# Tuning a nanobody against an LppP/LprE lipoprotein

The target was an LppP/LprE lipoprotein from Actinoplanes.

Target sequence: MTIPHLRVPRLLRHCAVAVTCLLPATAAVAHAAPQSPPPADETTTAPAPPAKLSPAQRKVLTDATRRFRDVDEALAAGYLATDQCVPGMGWHYAHPGLSAGDAIDPVWPEVLLYVPGRDGTPRLVGVEYFKADADQDLNTDTDRPTLFGHPFDGPMAGHEMPPGAPPMPAHYDLHVWLYLTNPAGQLTNENPRIICP

Starting nanobody, numbered sequentially along the chain: DVQLVESGGGLVQPGGSLRLSCAASGFTFDEALVGWFRQAPGKEREFIGAILDSLGIRFYAVSEWGRFTISRDNSKNTLYLQMNSLRPEDTAVYYCAANPELQQFTEATVMYWGQGTLVTVSS

Backbone model:
Amino acid sequence: MTIPHLRVPRLLRHCAVAVTCLLPATAAVAHAAPQSPPPADETTTAPAPPAKLSPAQRKVLTDATRRFRDVDEALAAGYLATDQCVPGMGWHYAHPGLSAGDAIDPVWPEVLLYVPGRDGTPRLVGVEYFKADADQDLNTDTDRPTLFGHPFDGPMAGHEMPPGAPPMPAHYDLHVWLYLTNPAGQLTNENPRIICP
Amino acid sequence: DVQLVESGGGLVQPGGSLRLSCAASGFTFDEALVGWFRQAPGKEREFIGAILDSLGIRFYAVSEWGRFTISRDNSKNTLYLQMNSLRPEDTAVYYCAANPELQQFTEATVMYWGQGTLVTVSS
């Protein structure tokens, strides 16, 4: 039972508190200062293309993760609940070994996102990818990961932890709303349709 | 050599509280997944919760959310389980568990177990 050492990068239980970043799209917009206009062509009057996966890319993810609509399959695969339900993000079920690793594998998200169903049974709504910031410097992003070319959000500070909890490191993440449409964008961190009881 | 030594079990009335301790040695505590399981009479051993110090994360079985809290004391390499609002169905042997190499944290995949400490909730 000796399995290769998995490196320990970070998973946040309080990704939800990044929810207080009530406008994750706005945060992205703040850096999208691209806004310096593309020269002249004013094609910038057209909306930016939606930040979403192609149908083929989405199918890769749904093929890999549909079994986790049964939360018992997620538990058997090593995902564990980390939070109570967080408005805009739901319950985070994190895989400790994957979260510890340095690699981003599209078919093995570090986090599964659930909401309570009518009978209290968790219902899968999306996935999240996570990587600890290698240098822990919020002013650099040399190790920012991508998923199919889409950059992760961050780096962002770890949130304050309850007494007795270890500190959460700075990190990057990306939410993908595979099973409950996010009207703010498929890859936008907060989904306003996520309501916690 | 890895050792996990539980203490703090005993008899408590319904609605009461109890804190269990697990003294850990023989591995790098902050790189390991360390946590608690329990086994009620006639039942399979079930996960309660765990902590992964290097990620700053606590994990909990959903059924125990709100009543049980896992914490640690770095200066003593000690894991705690604070149990509140105890019920007769919480009667079980409580086990400390550790995986120094991060893998699944199930009864079948835990590498090291403590000896267990009995908690009895009865009037």
């Amino acid at each position: 039972m000796t399995i290769p050492h998995l490196r320990v990068p970070r998973l946040l239980r309080h990704c939800a508190v990044a929810v207080t970043c009530l406008l994750p799209a706005t945060a992205a917009v703040a850096h999208a200062a691209p806004q310096s206009p593309p020269p002249a062509d004013e094609t910038t009057t057209a909306p930016a293309p939606p930040a979403k996966l192609s149908p083929a890319q989405r199918k890769v993810l749904t093929d890999a993760t549909r079994r986790f609509r049964d939360v018992d399959e997620a538990l058997a695969a090593g995902y564990l609940a980390t939070d109570q339900c967080v408005p805009g993000m739901g319950w985070h079920y994190a895989h400790p070994g994957l979260s510890a690793g340095d690699a981003i594998d599209p078919v093995w998200p570090e986090v599964l996102l659930y909401v309570p169903g009518r009978d209290g049974t968790p219902r899968l709504v999306g996935v999240e990818y996570f990587k600890a910031d290698a240098d822990q410097d919020l002013n650099t992003d040399t190790d920012r990961p991508t998923l199919f070319g889409h950059p992760f959000d961050g780096p962002m500070a770890g949130h304050e932890m309850p007494p007795g909890a270890p500190p959460m490191p700075a990190h990057y993440d990306l939410h993908v709303w595979l099973y409950l449409t996010n009207p703010a964008g498929q890859l936008t961190n907060e989904n306003p349709r996520i309501i916690c009881p | 050599d890895v050792q996990l030594v539980e203490s703090g079990g005993g008899l408590v009335q319904p609605g009461g509280s109890l804190r269990l301790s697990c003294a850990a040695s023989g591995f790098t505590f902050d790189e390991a997944l360390v946590g608690w399981f329990r086994q009620a009479p006639g039942k399979e051993r079930e996960f309660i919760g765990a902590i992964l110090d290097s990620l700053g994360i606590r994990f909990y079985a959903v059924s125990e959310w709100g009543r049980f809290t896992i914490s640690r004391d770095n200066s003593k390499n000690t894991l705690y389980l604070q149990m509140n609002s105890l019920r007769p169905e919480d009667t079980a042997v409580y086990y400390c568990a550790a995986n120094p190499e991060l893998q699944q944290f199930t009864e079948a995949t835990v590498m090291y177990w403590g000896q267990g400490t009995l908690v009895t909730v009865s009037s």

All structures and binding effects described here came from model predictions, and experiments might tell a different story.

## Round 1: L52I

The mutation L52I, in the nanobody's CDR2 loop, ranked far worse than the starting design, which remained the baseline. The leucine had only grazed target P96, yet with isoleucine the nanobody could not be placed reliably on the target. Isoleucine is the same size but branches closer to the backbone, so it may have disturbed the shape of the loop.

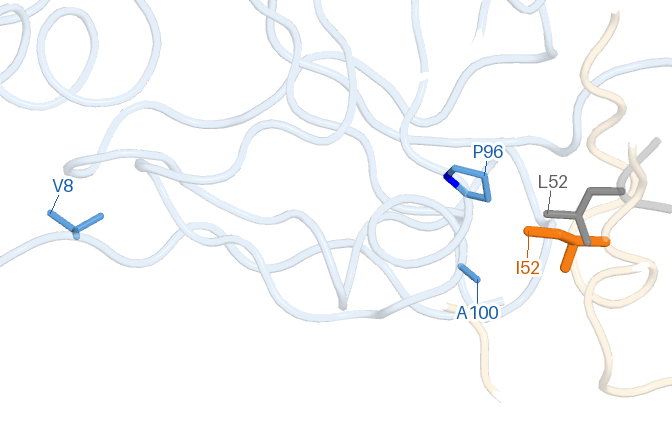
L52I is shown with the old side chain in gray, the new one in orange, and target V8, P96 and A100 in blue. Only one of the repeated predictions is pictured each time, with dashes for its possible hydrogen bonds; the text follows the consensus of the predictions, so the two can differ.

## Round 2: L55M

With L55M, also in CDR2, the nanobody was predicted to bind far worse. L55 had rested against target S99, whereas the methionine variant gave no dependable complex. Both side chains are hydrophobic, which suggests that leucine's compact, branched shape suited this spot better than a longer, more flexible chain. Leucine stayed.

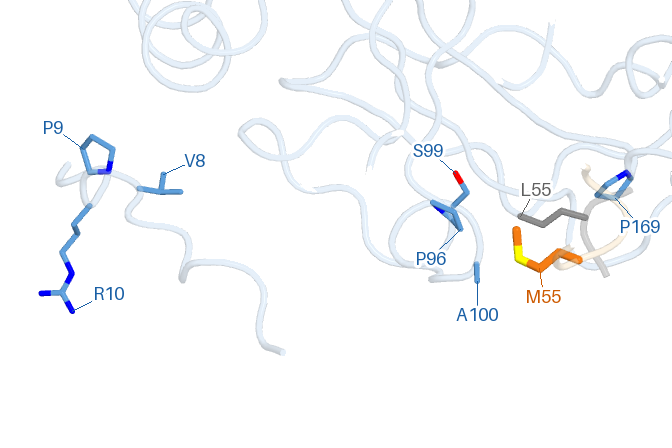
L55M is shown with target residues including P96, S99, A100 and P169.

## Round 3: L52V + L102H

The pair L52V + L102H underperformed the baseline in silico by a wide margin and was dropped. Binder L52 had lightly touched target P96, and L102 in CDR3 had brushed target P96, G97 and A100. No convincing binding arrangement remained afterward. Valine shortened one side chain and histidine made the other more polar, but this round could not separate their effects.

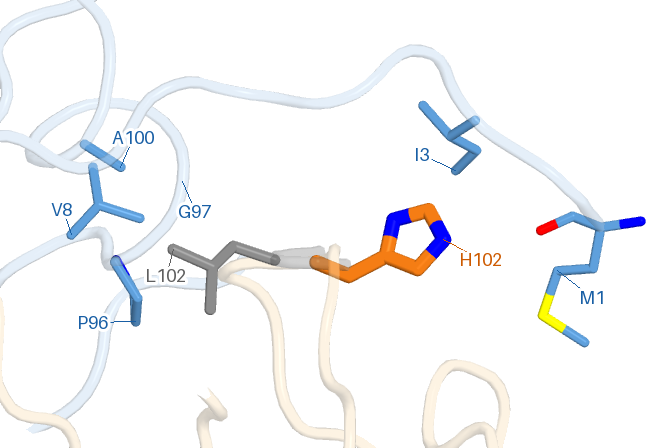
L102H is laid onto the earlier design's pose, with target residues including P96, G97 and A100.

## Round 4: Q103S

Q103S, in CDR3, ranked better and became the baseline. Neither glutamine nor serine kept a consistent contact with the target, but the nanobody shifted its position. Binder G56 gained a backbone-to-backbone hydrogen bond with target P167, while binder Q104 lost its contact with target G78. The benefit was probably indirect, perhaps because a smaller side chain let the loop settle differently.

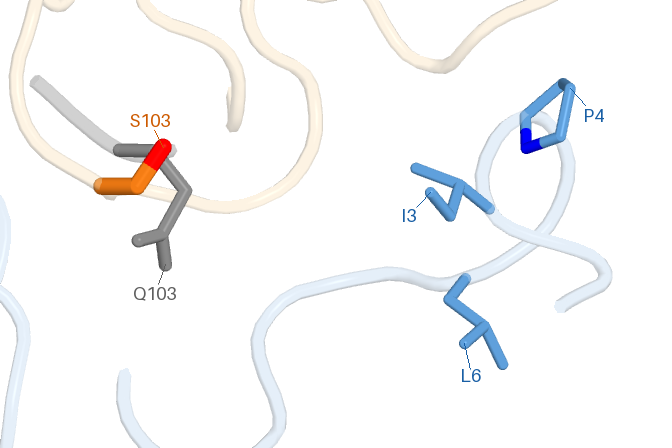
Q103S is shown with target I3, P4 and L6.

## Round 5: L33D

The CDR1 variant L33D was expected to be a much weaker binder and was set aside. L33 had lain against target P96, and with aspartate no trustworthy pose emerged. A proline ring offers a nonpolar surface, so a charged side chain there would probably give up favorable interactions with water and get little in return.

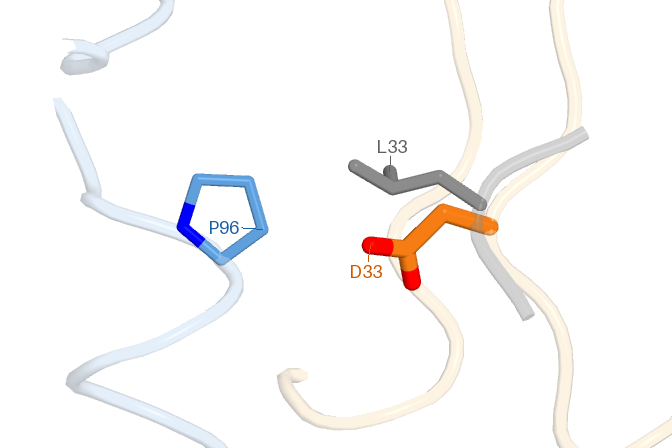
L33D is overlaid on the earlier design's pose beside target P96.

## Round 6: F59L

F59L, in CDR2, ranked far below the baseline. The phenylalanine had nestled among target L80, T82, A94 and P96, while the leucine variant had no well-defined placement. Leucine is hydrophobic too, but it likely could not cover this patch as a broad, flat ring did. F59 was retained.

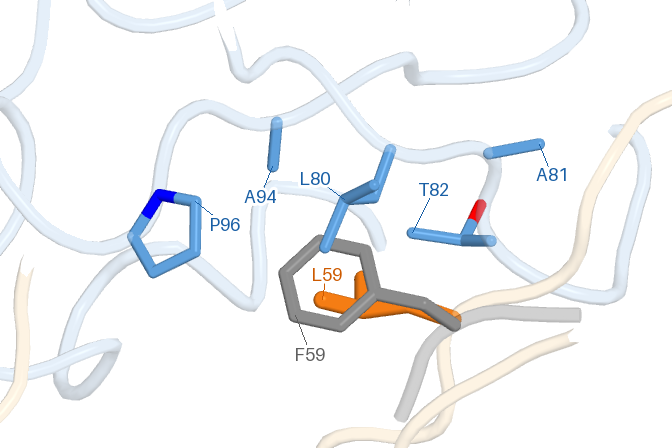
F59L is shown with target L80, A81, T82, A94 and P96.

## Round 7: L52V

On its own, L52V was predicted to bind far worse, leaving the baseline unchanged. Binder L52 now sat against target P96, and valine left the complex unresolved. This mutation therefore could have accounted for round 3, although the effect of L102H remained unknown. Valine and isoleucine both branch at the beta carbon, a shape that this position seemed to tolerate poorly.

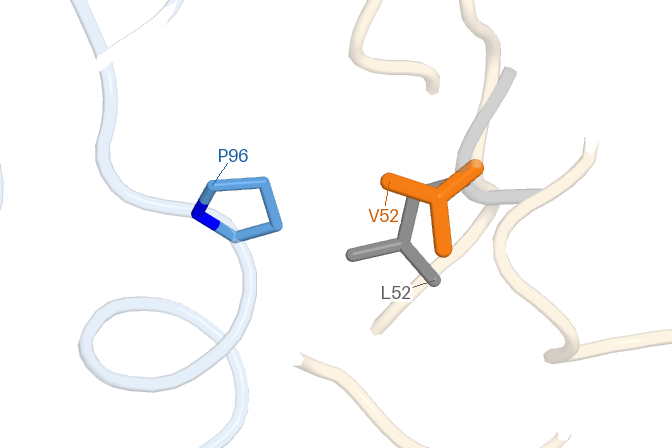
L52V is laid onto the earlier design's pose next to target P96.

## Round 8: F59R

The F59R variant greatly underperformed in silico and was discarded. In place of the ring's contacts with target L80, T82, A94 and P96, there was no reliable interface. Arginine is large, but it is also flexible and charged, a likely mismatch for this mostly nonpolar patch. Together with round 6, this suggested that neither bulk nor hydrophobicity alone could replace phenylalanine.

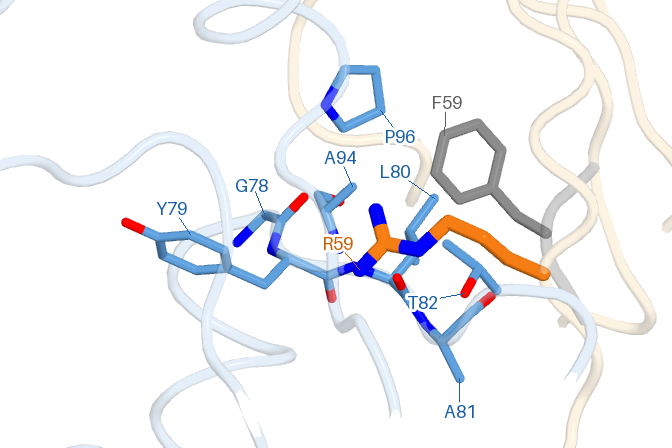
F59R is overlaid on the earlier design's pose, with target residues including L80, T82, A94 and P96.

## Round 9: Y112W

Y112W, in CDR3, ranked about level with the baseline and was not adopted. Neither aromatic side chain engaged the target consistently. Elsewhere, binder F47 lost contact with target L80, and the hydrogen bond between binder G56 and target P167 disappeared. The unchanged ranking suggested that neither interaction was decisive in this design.

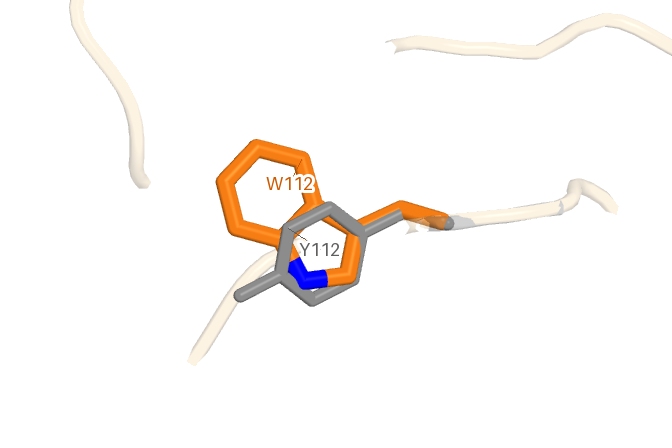
Y112W is shown with the old binder laid onto the new pose and no target residue near enough to draw.

## Round 10: L102P

With L102P, the nanobody was expected to be a stronger binder, and this became the baseline. Leucine had only skimmed target P96, G97 and A100, whereas proline settled against A100 as the pose shifted. Nearby, binder Q104 gained a hydrogen bond to the backbone of target A77 and recovered its contact with G78. Proline restricts its own backbone, so it may have held CDR3 in a suitable shape while presenting a compact nonpolar surface to the alanine.

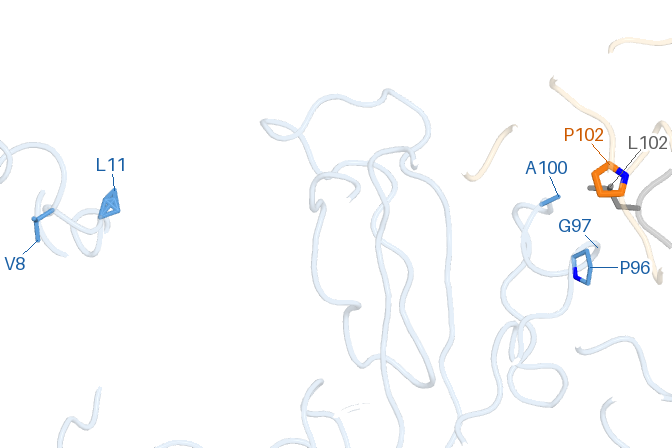
L102P is shown with target residues including P96, G97 and A100.

## Round 11: E107V

The CDR3 variant E107V was predicted to bind about as well as the baseline and was not kept. Neither glutamate nor valine made lasting contact with the target, which probably explains why even the removal of a charge mattered so little.

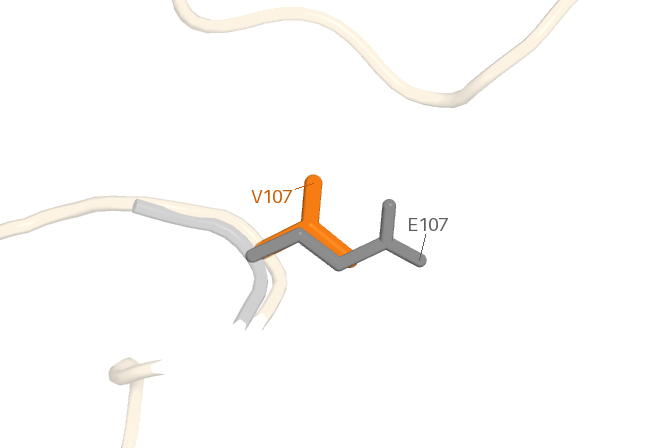
E107V is shown with no target residue close enough to draw.

## Round 12: L33I + E107V

Combining L33I + E107V left the ranking essentially unchanged, and neither was carried forward. Binder I33 leaned on target P96 as leucine had, position 107 still had no stable contact, and binder W65 gained a contact with target W91. Since E107V alone had been neutral, L33I was probably near neutral too. Position 33 thus appeared to need nonpolar character while allowing some freedom of shape.

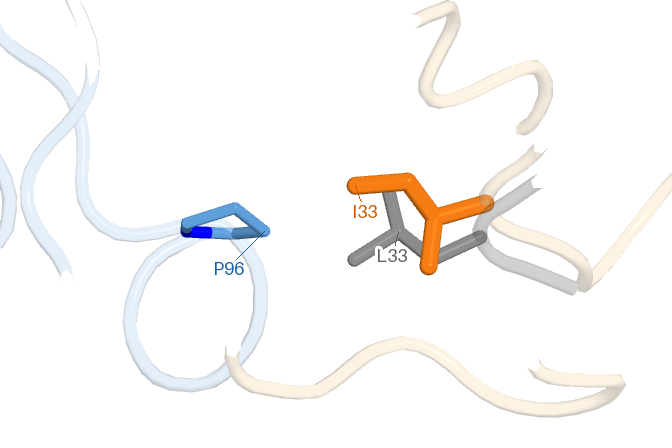
L33I is shown beside target P96.

## Round 13: T106S

T106S, in CDR3, roughly matched the baseline in silico, so threonine stayed. Neither residue held a contact with the target. The swap preserved the hydroxyl and removed a methyl group that the interface apparently did not use.

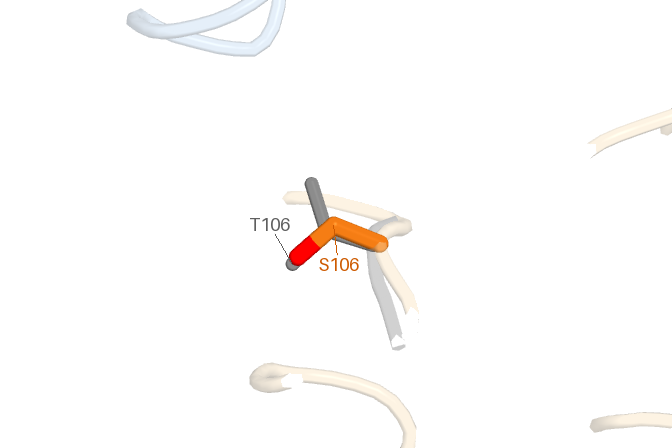
T106S is shown with no target residue within drawing distance.

## Round 14: R58L + Q104K

The double mutant R58L + Q104K was predicted to bind better and became the baseline. In CDR2, R58 had made only glancing contact with target A81, T82, A165 and P166, while leucine fitted against A165. In CDR3, K104 kept glutamine's contacts with target A77 and G78 but hydrogen-bonded to the backbone of A76 instead of A77. The binder's framework residue W65 also gained contacts with target A81 and W91.

Leucine plausibly suited the alanine's nonpolar surface, and lysine can donate hydrogen bonds to the carbonyls exposed at the end of a helix. Because the mutations arrived together, neither could be credited alone.

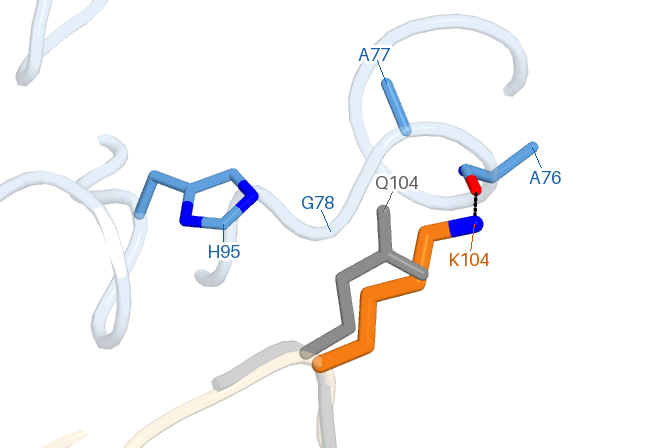
Q104K is shown with target A76, A77, G78 and H95.

## Round 15: G56D

G56D, in CDR2, ranked far worse and was rejected. Glycine had lightly touched target M161, P166, P167 and M168. With aspartate the pose moved, and only a faint contact with P166 remained at this position. A charged side chain may have been unwelcome beside this nonpolar loop, or CDR2 may have needed glycine's backbone freedom.

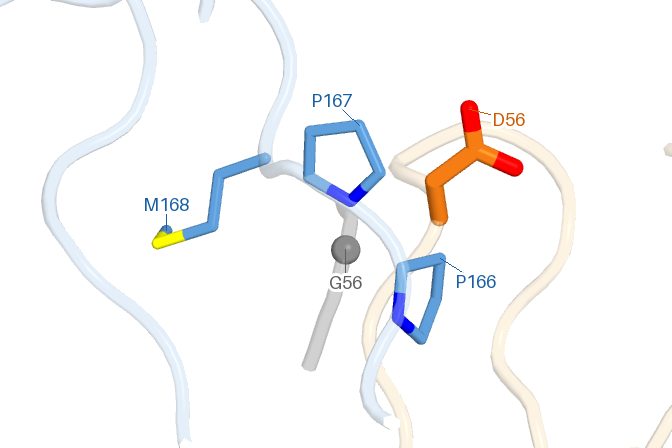
G56D is shown with target P166, P167 and M168.

## The overall best design

The best design came from round 14 and carried R58L + L102P + Q103S + Q104K. It ranked far better than the start, and its interface was predicted with confidence.

Final sequence: DVQLVESGGGLVQPGGSLRLSCAASGFTFDEALVGWFRQAPGKEREFIGAILDSLGILFYAVSEWGRFTISRDNSKNTLYLQMNSLRPEDTAVYYCAANPEPSKFTEATVMYWGQGTLVTVSS

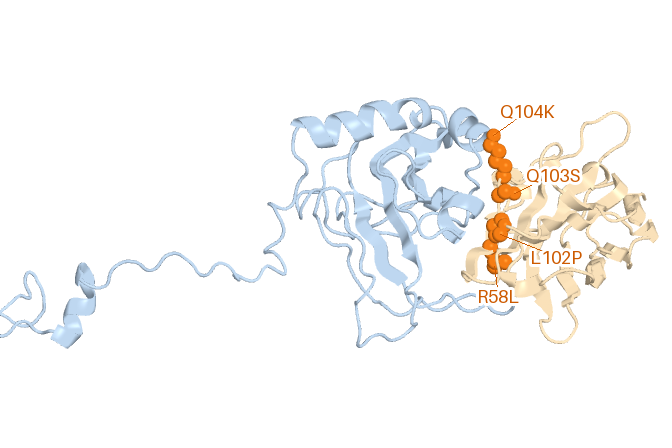
The whole final complex is shown with the target in pale blue, the binder in pale orange, and side chains that differ from the start as orange spheres.

## What this target wants from a binder

The predictions favored nonpolar coverage around target P96. Binder F59 spanned target L80, T82, A94 and P96, with L33 and L52 meeting the same proline, while binder L55 reached target S99, F130 and P169. Phenylalanine was preferred at binder position 59, leucine at 52 and 55, and either leucine or isoleucine at 33.

Around that center, the favored design had proline at 102 against target P96 and A100, and a small serine at 103. It paired a nonpolar L58 against target A165 with a hydrogen-bond donor, K104, at the backbone of target A76. The framework also took part, through a backbone hydrogen bond from Y60 to target A81 and through W65 against target A81, D83, Q84 and W91, though neither position was varied.

The predictions argued against aspartate at binder positions 33 and 56, beta-branched residues at 52, methionine at 55, and leucine or arginine at 59. Mutations at 106, 107 and 112, which lacked stable target contacts, offered little. Where the nanobody met the target's nonpolar surface, the predictions favored preserving side-chain shape as well as hydrophobicity.